# An antibody Fv against the helical face of a RelE/ParE family toxin

A phenylalanine on a β-strand stands apart in a site otherwise built from helices and rich in charged side chains. The site belongs to a RelE/ParE family toxin from a type II toxin-antitoxin system of Verrucomicrobiota, and the binder is an antibody Fv.

Target sequence: MREIVFYESDLGNKPVEEFLDNLDPAPRAKVVRTLELLRAQHIVPSKFWQKLSGTNLWELRVEYAGNIYRLLAATAKGNRVILVHGFQKKSQKTPRQDMEIAEQRQKGYLQTHGYL

Starting Fv: VH: EVQLVESGGGLIQPGGSLRLSCAASGLDLRKANMHWVRQAPGKGLEWVSVLANKDNTNYADSVKGRFTISRNNSKNTLYLQMNSLRAEDTAIYYCARQRFTGWDSWGQGTLVTVSS VL: DIQMTQSPSSVSASVGDRVTITCRASQGIDLELAWYQQKPGKAPQLLIYAASRLQSGVPPRFSGSGSGTDFTLTITSLQPEDFASYYCQQLYGYYSVTFGGGTKVEIK

This is the structural model for those sequences.
Amino acid sequence: MREIVFYESDLGNKPVEEFLDNLDPAPRAKVVRTLELLRAQHIVPSKFWQKLSGTNLWELRVEYAGNIYRLLAATAKGNRVILVHGFQKKSQKTPRQDMEIAEQRQKGYLQTHGYL
Amino acid sequence: EVQLVESGGGLIQPGGSLRLSCAASGLDLRKANMHWVRQAPGKGLEWVSVLANKDNTNYADSVKGRFTISRNNSKNTLYLQMNSLRAEDTAIYYCARQRFTGWDSWGQGTLVTVSS
Amino acid sequence: DIQMTQSPSSVSASVGDRVTITCRASQGIDLELAWYQQKPGKAPQLLIYAASRLQSGVPPRFSGSGSGTDFTLTITSLQPEDFASYYCQQLYGYYSVTFGGGTKVEIK
């Protein structure tokens, strides 16, 4: 199954954990349950887990009460899924600023771990 | 590194007032969900109060109306103002930071004894 | 409020024993449950979060399971340092956080 890893910066910042900590309990519970689905199930429906076209990133999408909660992830050796960015937007498209943040963190992770 | 240090405990008579402090380092209290938890001698953990982001607060029924949680942003310090103290308020009081992954940052505790 | 019913309240056990502690939530909390170990005179220490995820540095003899309302902490081979009190905590509502009543694990 997949190993879910939360990105941590060189300074110890944990941005996805902080994003989840700031969610209201009900949407957070749904995001946490969806992360467990991603971890445990070999096949995850594309409505929850999609590769973003033109990038090396994946997106976990969780809808709750008219809001879309998104976790951007990099994949790595050993079935690792590295959660690099979390945000909430009502737009169906992933904003460019959020993708740039995720790509910068993906690059930093790969440089530190050297496996890809 | 997150560090939380409680102070202000002591012996007080019933009906008295006391203010506890929790000095924080390694985190910004403006962005944190902070809790007070107490433990009476020989008893279990009892949640007391939360100061969440956007200054939302809540209290256990046993202290509601008597206790007030607050913070001072310039000192990065959390407070618990305890009024109309009763013998059953006797406990070690801990401050802790909420994470969705559990509370991995606790202070050492400060003892409050309410006795004639 | 979400009430957490923890059992047993105490257990006497020997080194090497298997110990099982349970918590039941009064309503569904999905995976929003943590387990803590507390030694006398010390603050609680996080063992397990999200019902089953070991905190960094926690020995693999500790395991957690469950979802929804019913949760279990298991210690598969008790060590001398494991004689302590254990608490479950629901994390579903940050303004209605509650703990189980605790379980004291004592040497037999």
């Amino acid at each position: 199954m997949r190993e879910i890893v939360f990105y941590e910066s060189d300074l110890g910042n944990k941005p996805v954990e902080e994003f989840l900590d700031n969610l209201d309990p009900a949407p957070r519970a749904k995001v946490v349950r969806t992360l467990e689905l991603l971890r445990a199930q070999h096949i995850v429906p594309s409505k929850f887990w999609q590769k973003l076209s033109g990038t090396n990133l994946w997106e976990l999408r969780v809808e709750y009460a008219g809001n879309i909660y998104r976790l951007l992830a990099a994949t790595a050796k050993g079935n690792r899924v590295i959660l690099v960015h979390g945000f909430q937007k009502k737009s169906q498209k992933t904003p460019r600023q959020d993708m740039e943040i995720a790509e910068q963190r993906q690059k930093g992770y790969l440089q530190t771990h050297g496996y890809l | 590194e997150v560090q939380l240090v409680e102070s202000g405990g002591g012996l007080i008579q019933p009906g008295g007032s006391l203010r506890l402090s929790c000095a924080a380092s390694g985190l910004d209290l403006r962005k944190a969900n902070m809790h007070w938890v107490r433990q009476a001698p020989g008893k279990g953990l009892e949640w007391v109060s939360v100061l969440a982001n956007k200054d939302n607060t809540n209290y256990a029924d046993s202290v509601k109306g008597r206790f007030t949680i607050s913070r001072n942003n310039s000192k990065n310090t959390l407070y618990l103002q305890m009024n109309s103290l009763r013998a059953e308020d006797t406990a070690i009081y801990y401050c802790a930071r909420q994470r969705f992954t559990g509370w991995d940052s606790w202070g050492q505790g400060t003892l409050v004894t309410v006795s004639s | 409020d979400i009430q957490m019913t923890q059992s047993p309240s105490s257990v006497s056990a020997s080194v090497g024993d298997r110990v099982t502690i349970t918590c039941r939530a009064s309503q569904g909390i999905d995976l929003e449950l943590a387990w803590y170990q507390q030694k006398p005179g010390k603050a609680p220490q996080l063992l397990i979060y999200a019902a089953s995820r070991l905190q960094s540095g926690v020995p693999p003899r500790f395991s957690g399971s469950g979802s929804g309302t019913d949760f279990t902490l298991t210690i598969t081979s008790l060590q001398p340092e494991d004689f302590a009190s254990y608490y479950c905590q629901q994390l579903y509502g940050y303004y209605s956080v509650t703990f189980g009543g605790g379980t004291k694990v004592e040497i037999k």

Both the structures and the effects of substitutions come from computational prediction, and nothing is measured in the laboratory. Binder residues carry the prefix VH or VL, whereas target residues have none, and numbering runs sequentially along each chain rather than by an antibody scheme. Each variant is compared with the parent sequence, the best design up to that point.

## CDR-L1 and the target arginines

The first variant, VL D30Y, comes out behind in the prediction. The original aspartate lies against A29 and forms a salt bridge with R33, while the tyrosine variant cannot be placed reliably. The ring may be too bulky here, although no dependable contacts confirm this.

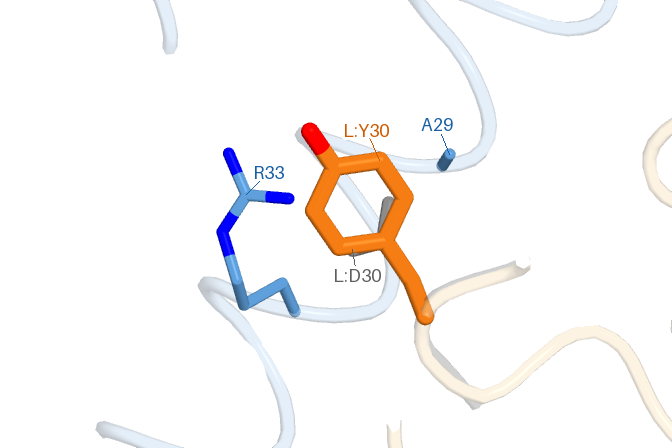
VL D30Y is overlaid on the parent pose near A29 and R33, with the old side chain in gray, the new one in orange and target residues in blue. Here and below, any dashes link polar atoms that lie close in one sampled model; the text counts only contacts that most of the models share.

VL E32D is predicted to impair binding. The glutamate pairs with R28 and rests on A29. Aspartate keeps the charge but is one methylene shorter, so it may fall short of this surface; the modelled complex is too uncertain to tell.

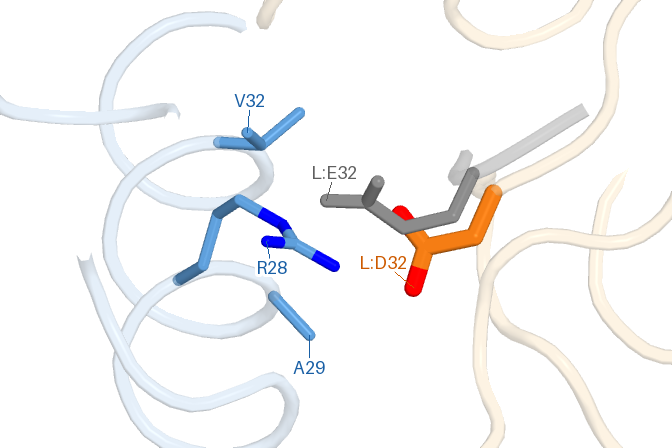
VL E32D is overlaid on the parent pose beside R28, A29 and V32.

Reversing the charge with VL E32R also weakens predicted binding. No trustworthy pose emerges, but arginine cannot replace the salt bridge to R28 and would plausibly be repelled by it.

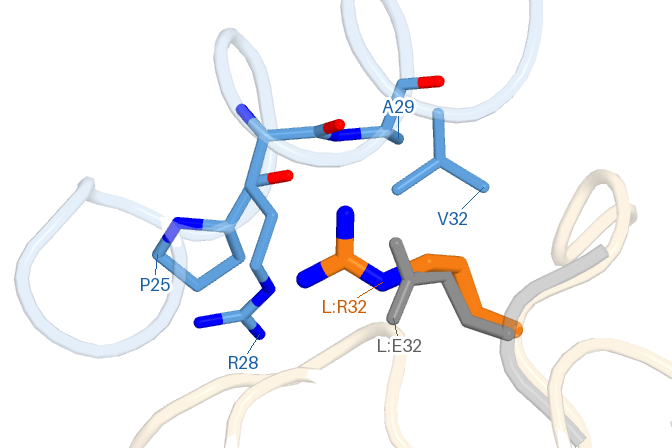
VL E32R is superposed on the parent pose with P25, R28, A29 and V32.

## CDR-H3 and CDR-L1 along the helical face

The calculation disfavors VH F100Y, leaving the starting design as the parent sequence. The binder's phenylalanine sits against F6, E17 and L20, and its backbone hydrogen-bonds to D21. The variant has no reliable geometry, so it is only an inference that the added hydroxyl fits poorly among these mostly nonpolar contacts.

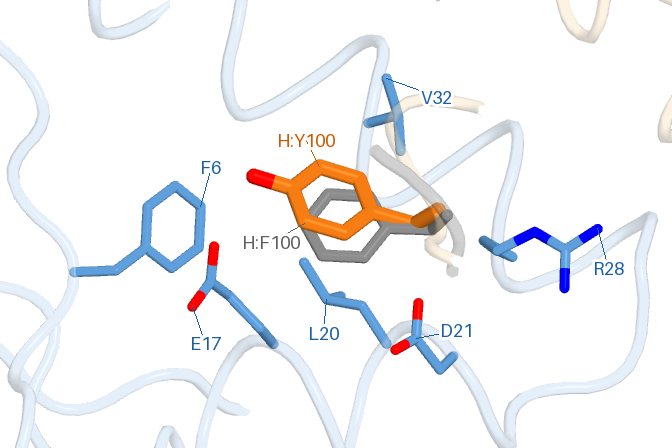
VH F100Y is shown among F6, E17, L20, D21, R28 and V32.

With VL E32M, predicted affinity increases greatly, and this variant becomes the parent sequence. Methionine gives up the salt bridge and instead lies against R28, A29 and V32. Elsewhere, VH N33 gains a hydrogen bond to N22 and VL Y92 meets P25. Alanine, valine and the aliphatic stem of arginine offer a nonpolar surface, which probably suits a flexible, uncharged side chain better than glutamate, aspartate or arginine.

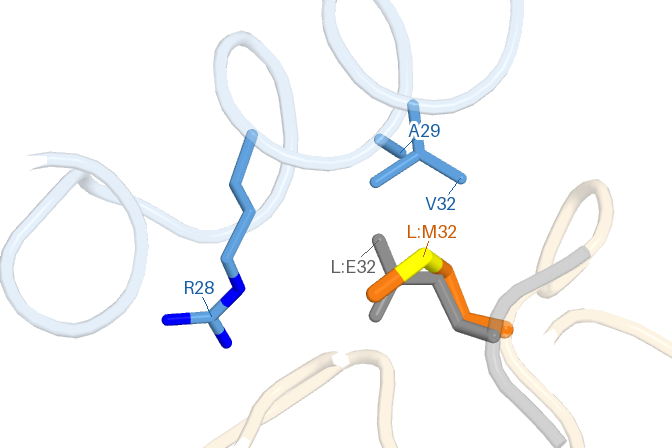
VL E32M is shown with R28, A29 and V32.

At the adjacent position, VL L31M comes out behind the new parent sequence. Leucine leans on E36, whereas methionine contacts R33 instead. The branched side chain may fill the space beside E36 better than a linear one.

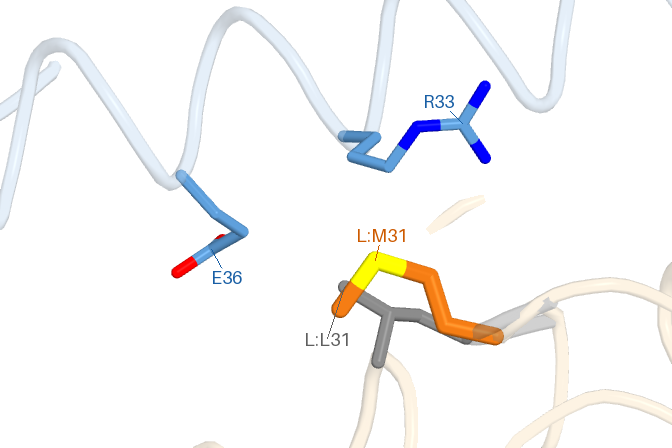
VL L31M is shown beside R33 and E36.

VH F100W is predicted to improve binding and is carried forward with VL E32M. Tryptophan retains the packing against F6, E17, L20 and V32 that phenylalanine has in this background, along with the backbone hydrogen bond to D21. It adds packing against D21 and a hydrogen bond to E17, and VH R99 also settles against D21. In exchange, VH N33 loses its bond to N22, and VL Y92 loses its contact with P25 and a backbone hydrogen bond to R28. The indole, with its broad face and NH donor, appears to outweigh these losses in a pocket that is both hydrophobic and edged with acids.

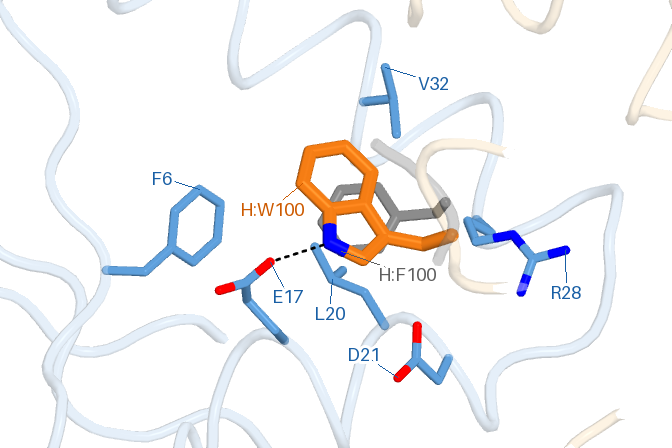
VH F100W is shown among F6, E17, L20, D21, R28 and V32.

## CDR-L3 and CDR-H1 around D21 and P25

Predicted binding is essentially unchanged by VL Y94M, which is not retained. Tyrosine rests on P25, while methionine only grazes P25 and R28, suggesting that the ring's contact with proline contributes little.

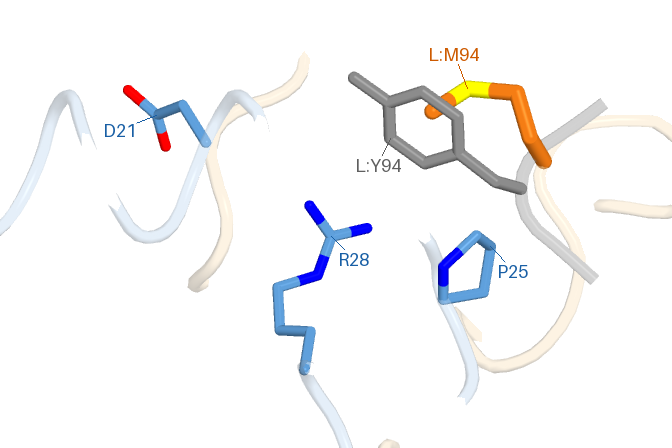
VL Y94M is shown near D21, P25 and R28.

VH N33H comes out level with the parent sequence in the prediction, so asparagine stays. Both side chains hydrogen-bond to the backbone of D21, and the imidazole seems to stand in for the amide without adding anything.

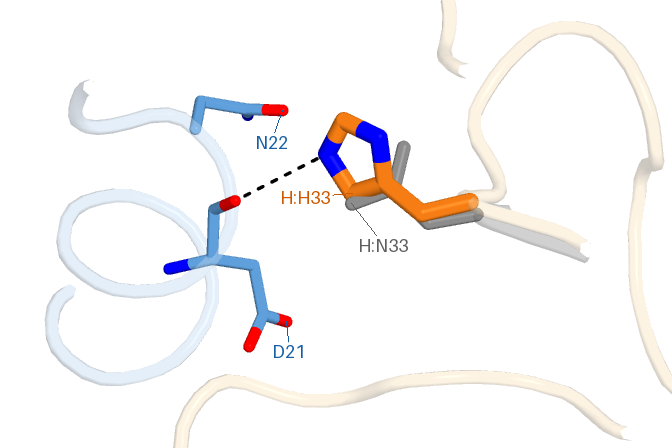
VH N33H is shown with D21 and N22.

Removing a side chain altogether in VL Y94G leaves predicted affinity about the same, and the parent sequence is kept. Glycine makes only a glancing contact with P25, further evidence that the tyrosine's packing is dispensable.

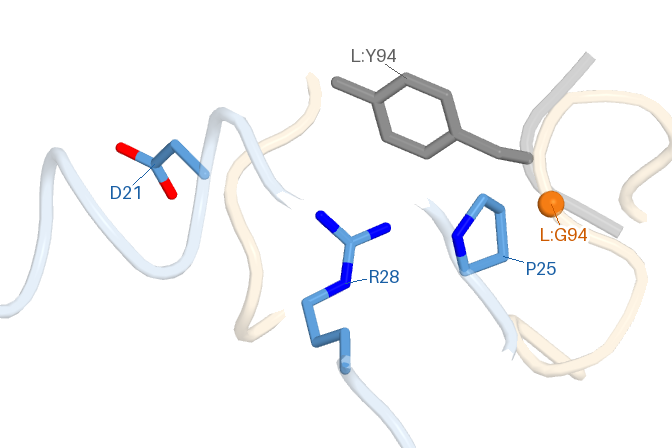
VL Y94G is shown alongside D21, P25 and R28.

VL L91G is disfavored by the calculation. Leucine and glycine alike merely brush P25 and R28, so the target contacts do not explain the result. Leucine may support the shape of CDR-L3, which glycine would make more flexible.

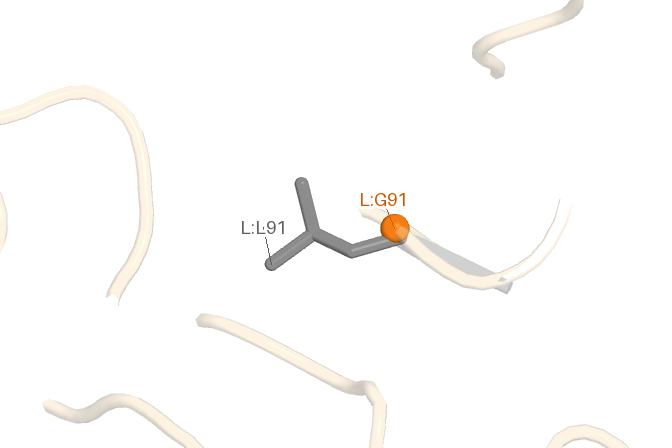
VL L91G is shown with no target residue near enough to be drawn.

VL Y94L is neither favored nor disfavored by the calculation and is not adopted. Leucine lies against P25 as tyrosine does. With aromatic, aliphatic and absent side chains all faring similarly, this position appears permissive.

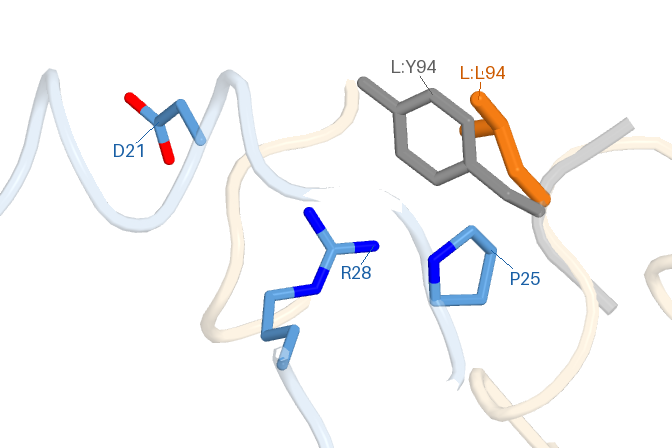
VL Y94L is shown with D21, P25 and R28.

## The surface from F6 to E36

Predicted binding is much weaker with VL L31S. In the current parent sequence, leucine packs against both R33 and E36, whereas serine keeps no consistent contact with the target. Taken with the methionine variant, this suggests a need for nonpolar bulk of a particular shape against the stems of these charged residues.

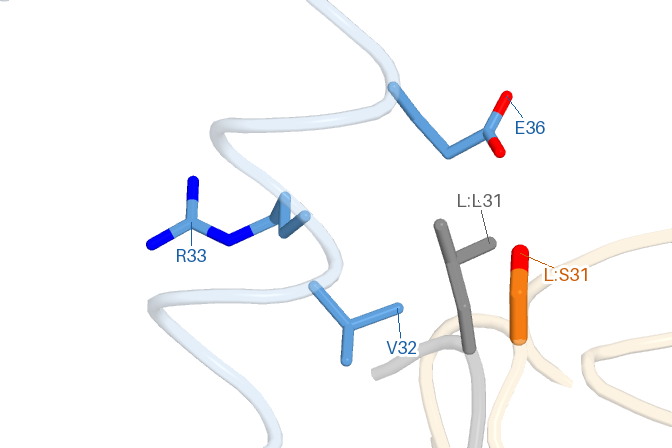
VL L31S is shown near V32, R33 and E36.

VH W100Y comes out far behind in the prediction. Tyrosine still touches F6, L20 and V32 and keeps the backbone bond to D21, but it loses the hydrogen bond to E17 and the packing against E17 and D21. VH R99 shifts its packing from D21 to E17, VL R53 meets E36, and the VL L91 backbone bonds to R28, evidently without compensating. A phenol seems unable to engage the acidic rim as the indole does.

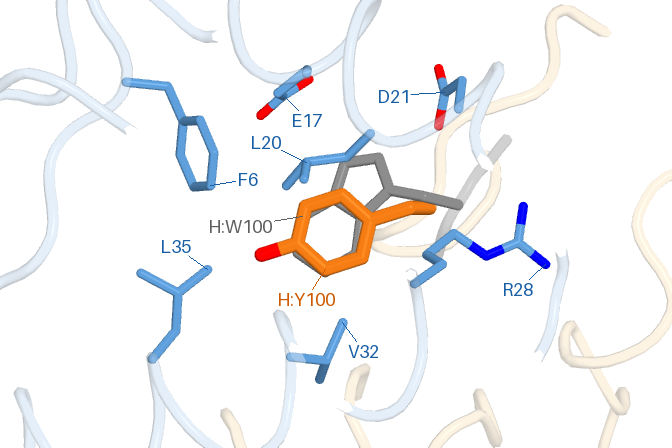
VH W100Y is shown among F6, E17, L20, D21, V32 and L35.

Predicted affinity decreases sharply with VL D30W. In place of the aspartate's contact with A29 and salt bridge to R33, tryptophan lies against I4, V32, L35, E36 and R39, and the Fv shifts on the target. VH N33 now bonds to the backbone of L23 and joins VH A52 against P25, but VH N53 loses its bond to N22, VL L31 leaves E36, and VL M32 leaves A29. The large ring apparently finds room only by disturbing the rest of the interface, in keeping with the earlier result for tyrosine.

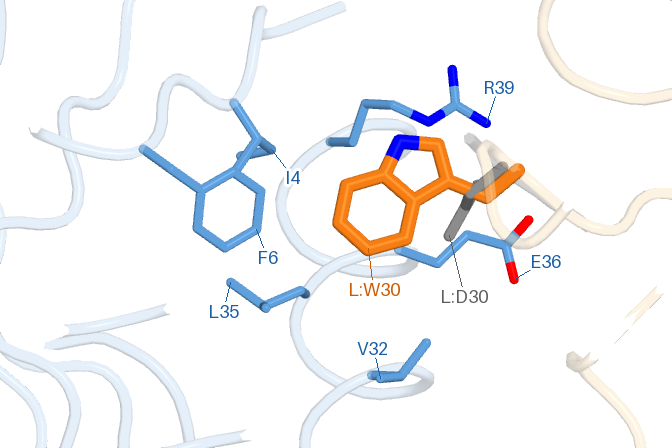
VL D30W is shown with I4, F6, V32, L35, E36 and R39, with the parent binder overlaid on the variant's pose.

## Polar contacts at N22 and R33

VH N53S makes no appreciable difference to predicted binding and is not carried forward. Asparagine hydrogen-bonds to N22, which serine scarcely reaches. That bond probably offers little over the ones both partners could make with water.

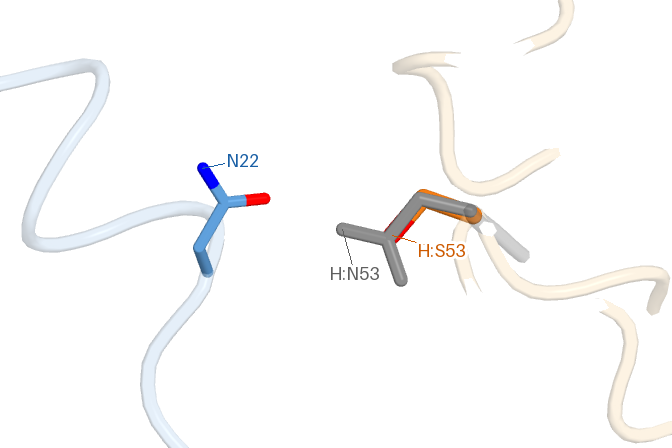
VH N53S is shown beside N22.

For VL D30N, predicted affinity is on a par with that of the parent sequence, which is retained. Asparagine keeps the contact with A29 and packs against R33 without a salt bridge. Since this similarly sized amide is tolerated and both aromatic residues are disfavored, compactness seems to matter more here than charge.

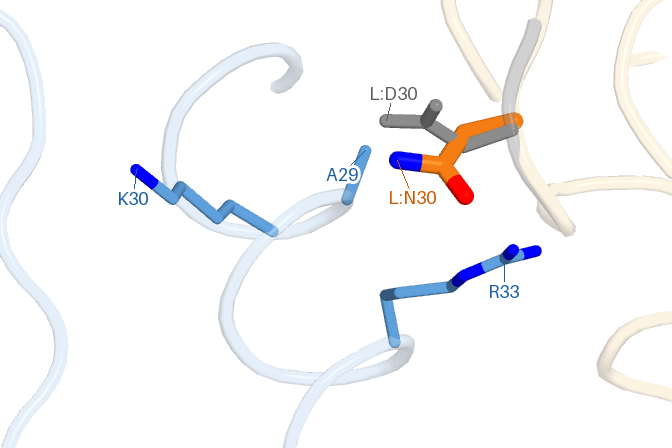
VL D30N is shown with A29, K30 and R33.

## The interface as a whole

The best design overall is VH F100W/VL E32M. It comes out far ahead of the starting Fv in the prediction, and its interface is modelled with confidence.

Final Fv: VH: EVQLVESGGGLIQPGGSLRLSCAASGLDLRKANMHWVRQAPGKGLEWVSVLANKDNTNYADSVKGRFTISRNNSKNTLYLQMNSLRAEDTAIYYCARQRWTGWDSWGQGTLVTVSS VL: DIQMTQSPSSVSASVGDRVTITCRASQGIDLMLAWYQQKPGKAPQLLIYAASRLQSGVPPRFSGSGSGTDFTLTITSLQPEDFASYYCQQLYGYYSVTFGGGTKVEIK

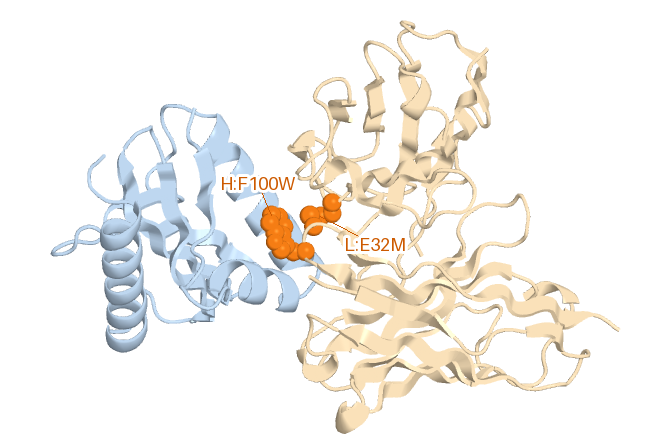
The whole final complex is shown with the target in pale blue, the binder in pale orange and the side chains of VH F100W/VL E32M as orange spheres.

The predictions favor an interface carried by VH position 100 and VL positions 31 and 32. At VH 100 they prefer tryptophan, which covers F6, L20 and V32 while hydrogen-bonding to E17, next to the salt bridge from VH R99 to D21. At VL 32 they prefer methionine against A29 and V32, even at the cost of a salt bridge, and at VL 31 leucine against R33 and E36. VL 30 is best kept compact, as aspartate or asparagine, and VL 91 fares better as leucine than as glycine. VL 94, VH 33 and VH 53 tolerate the substitutions examined without gaining from them.

The calculation argues against tyrosine at VH 100, charged side chains at VL 32, serine or methionine at VL 31, and large rings at VL 30. Although this face of the toxin is highly charged, it appears chiefly to reward well-fitted nonpolar packing that leaves the neighboring loops in place.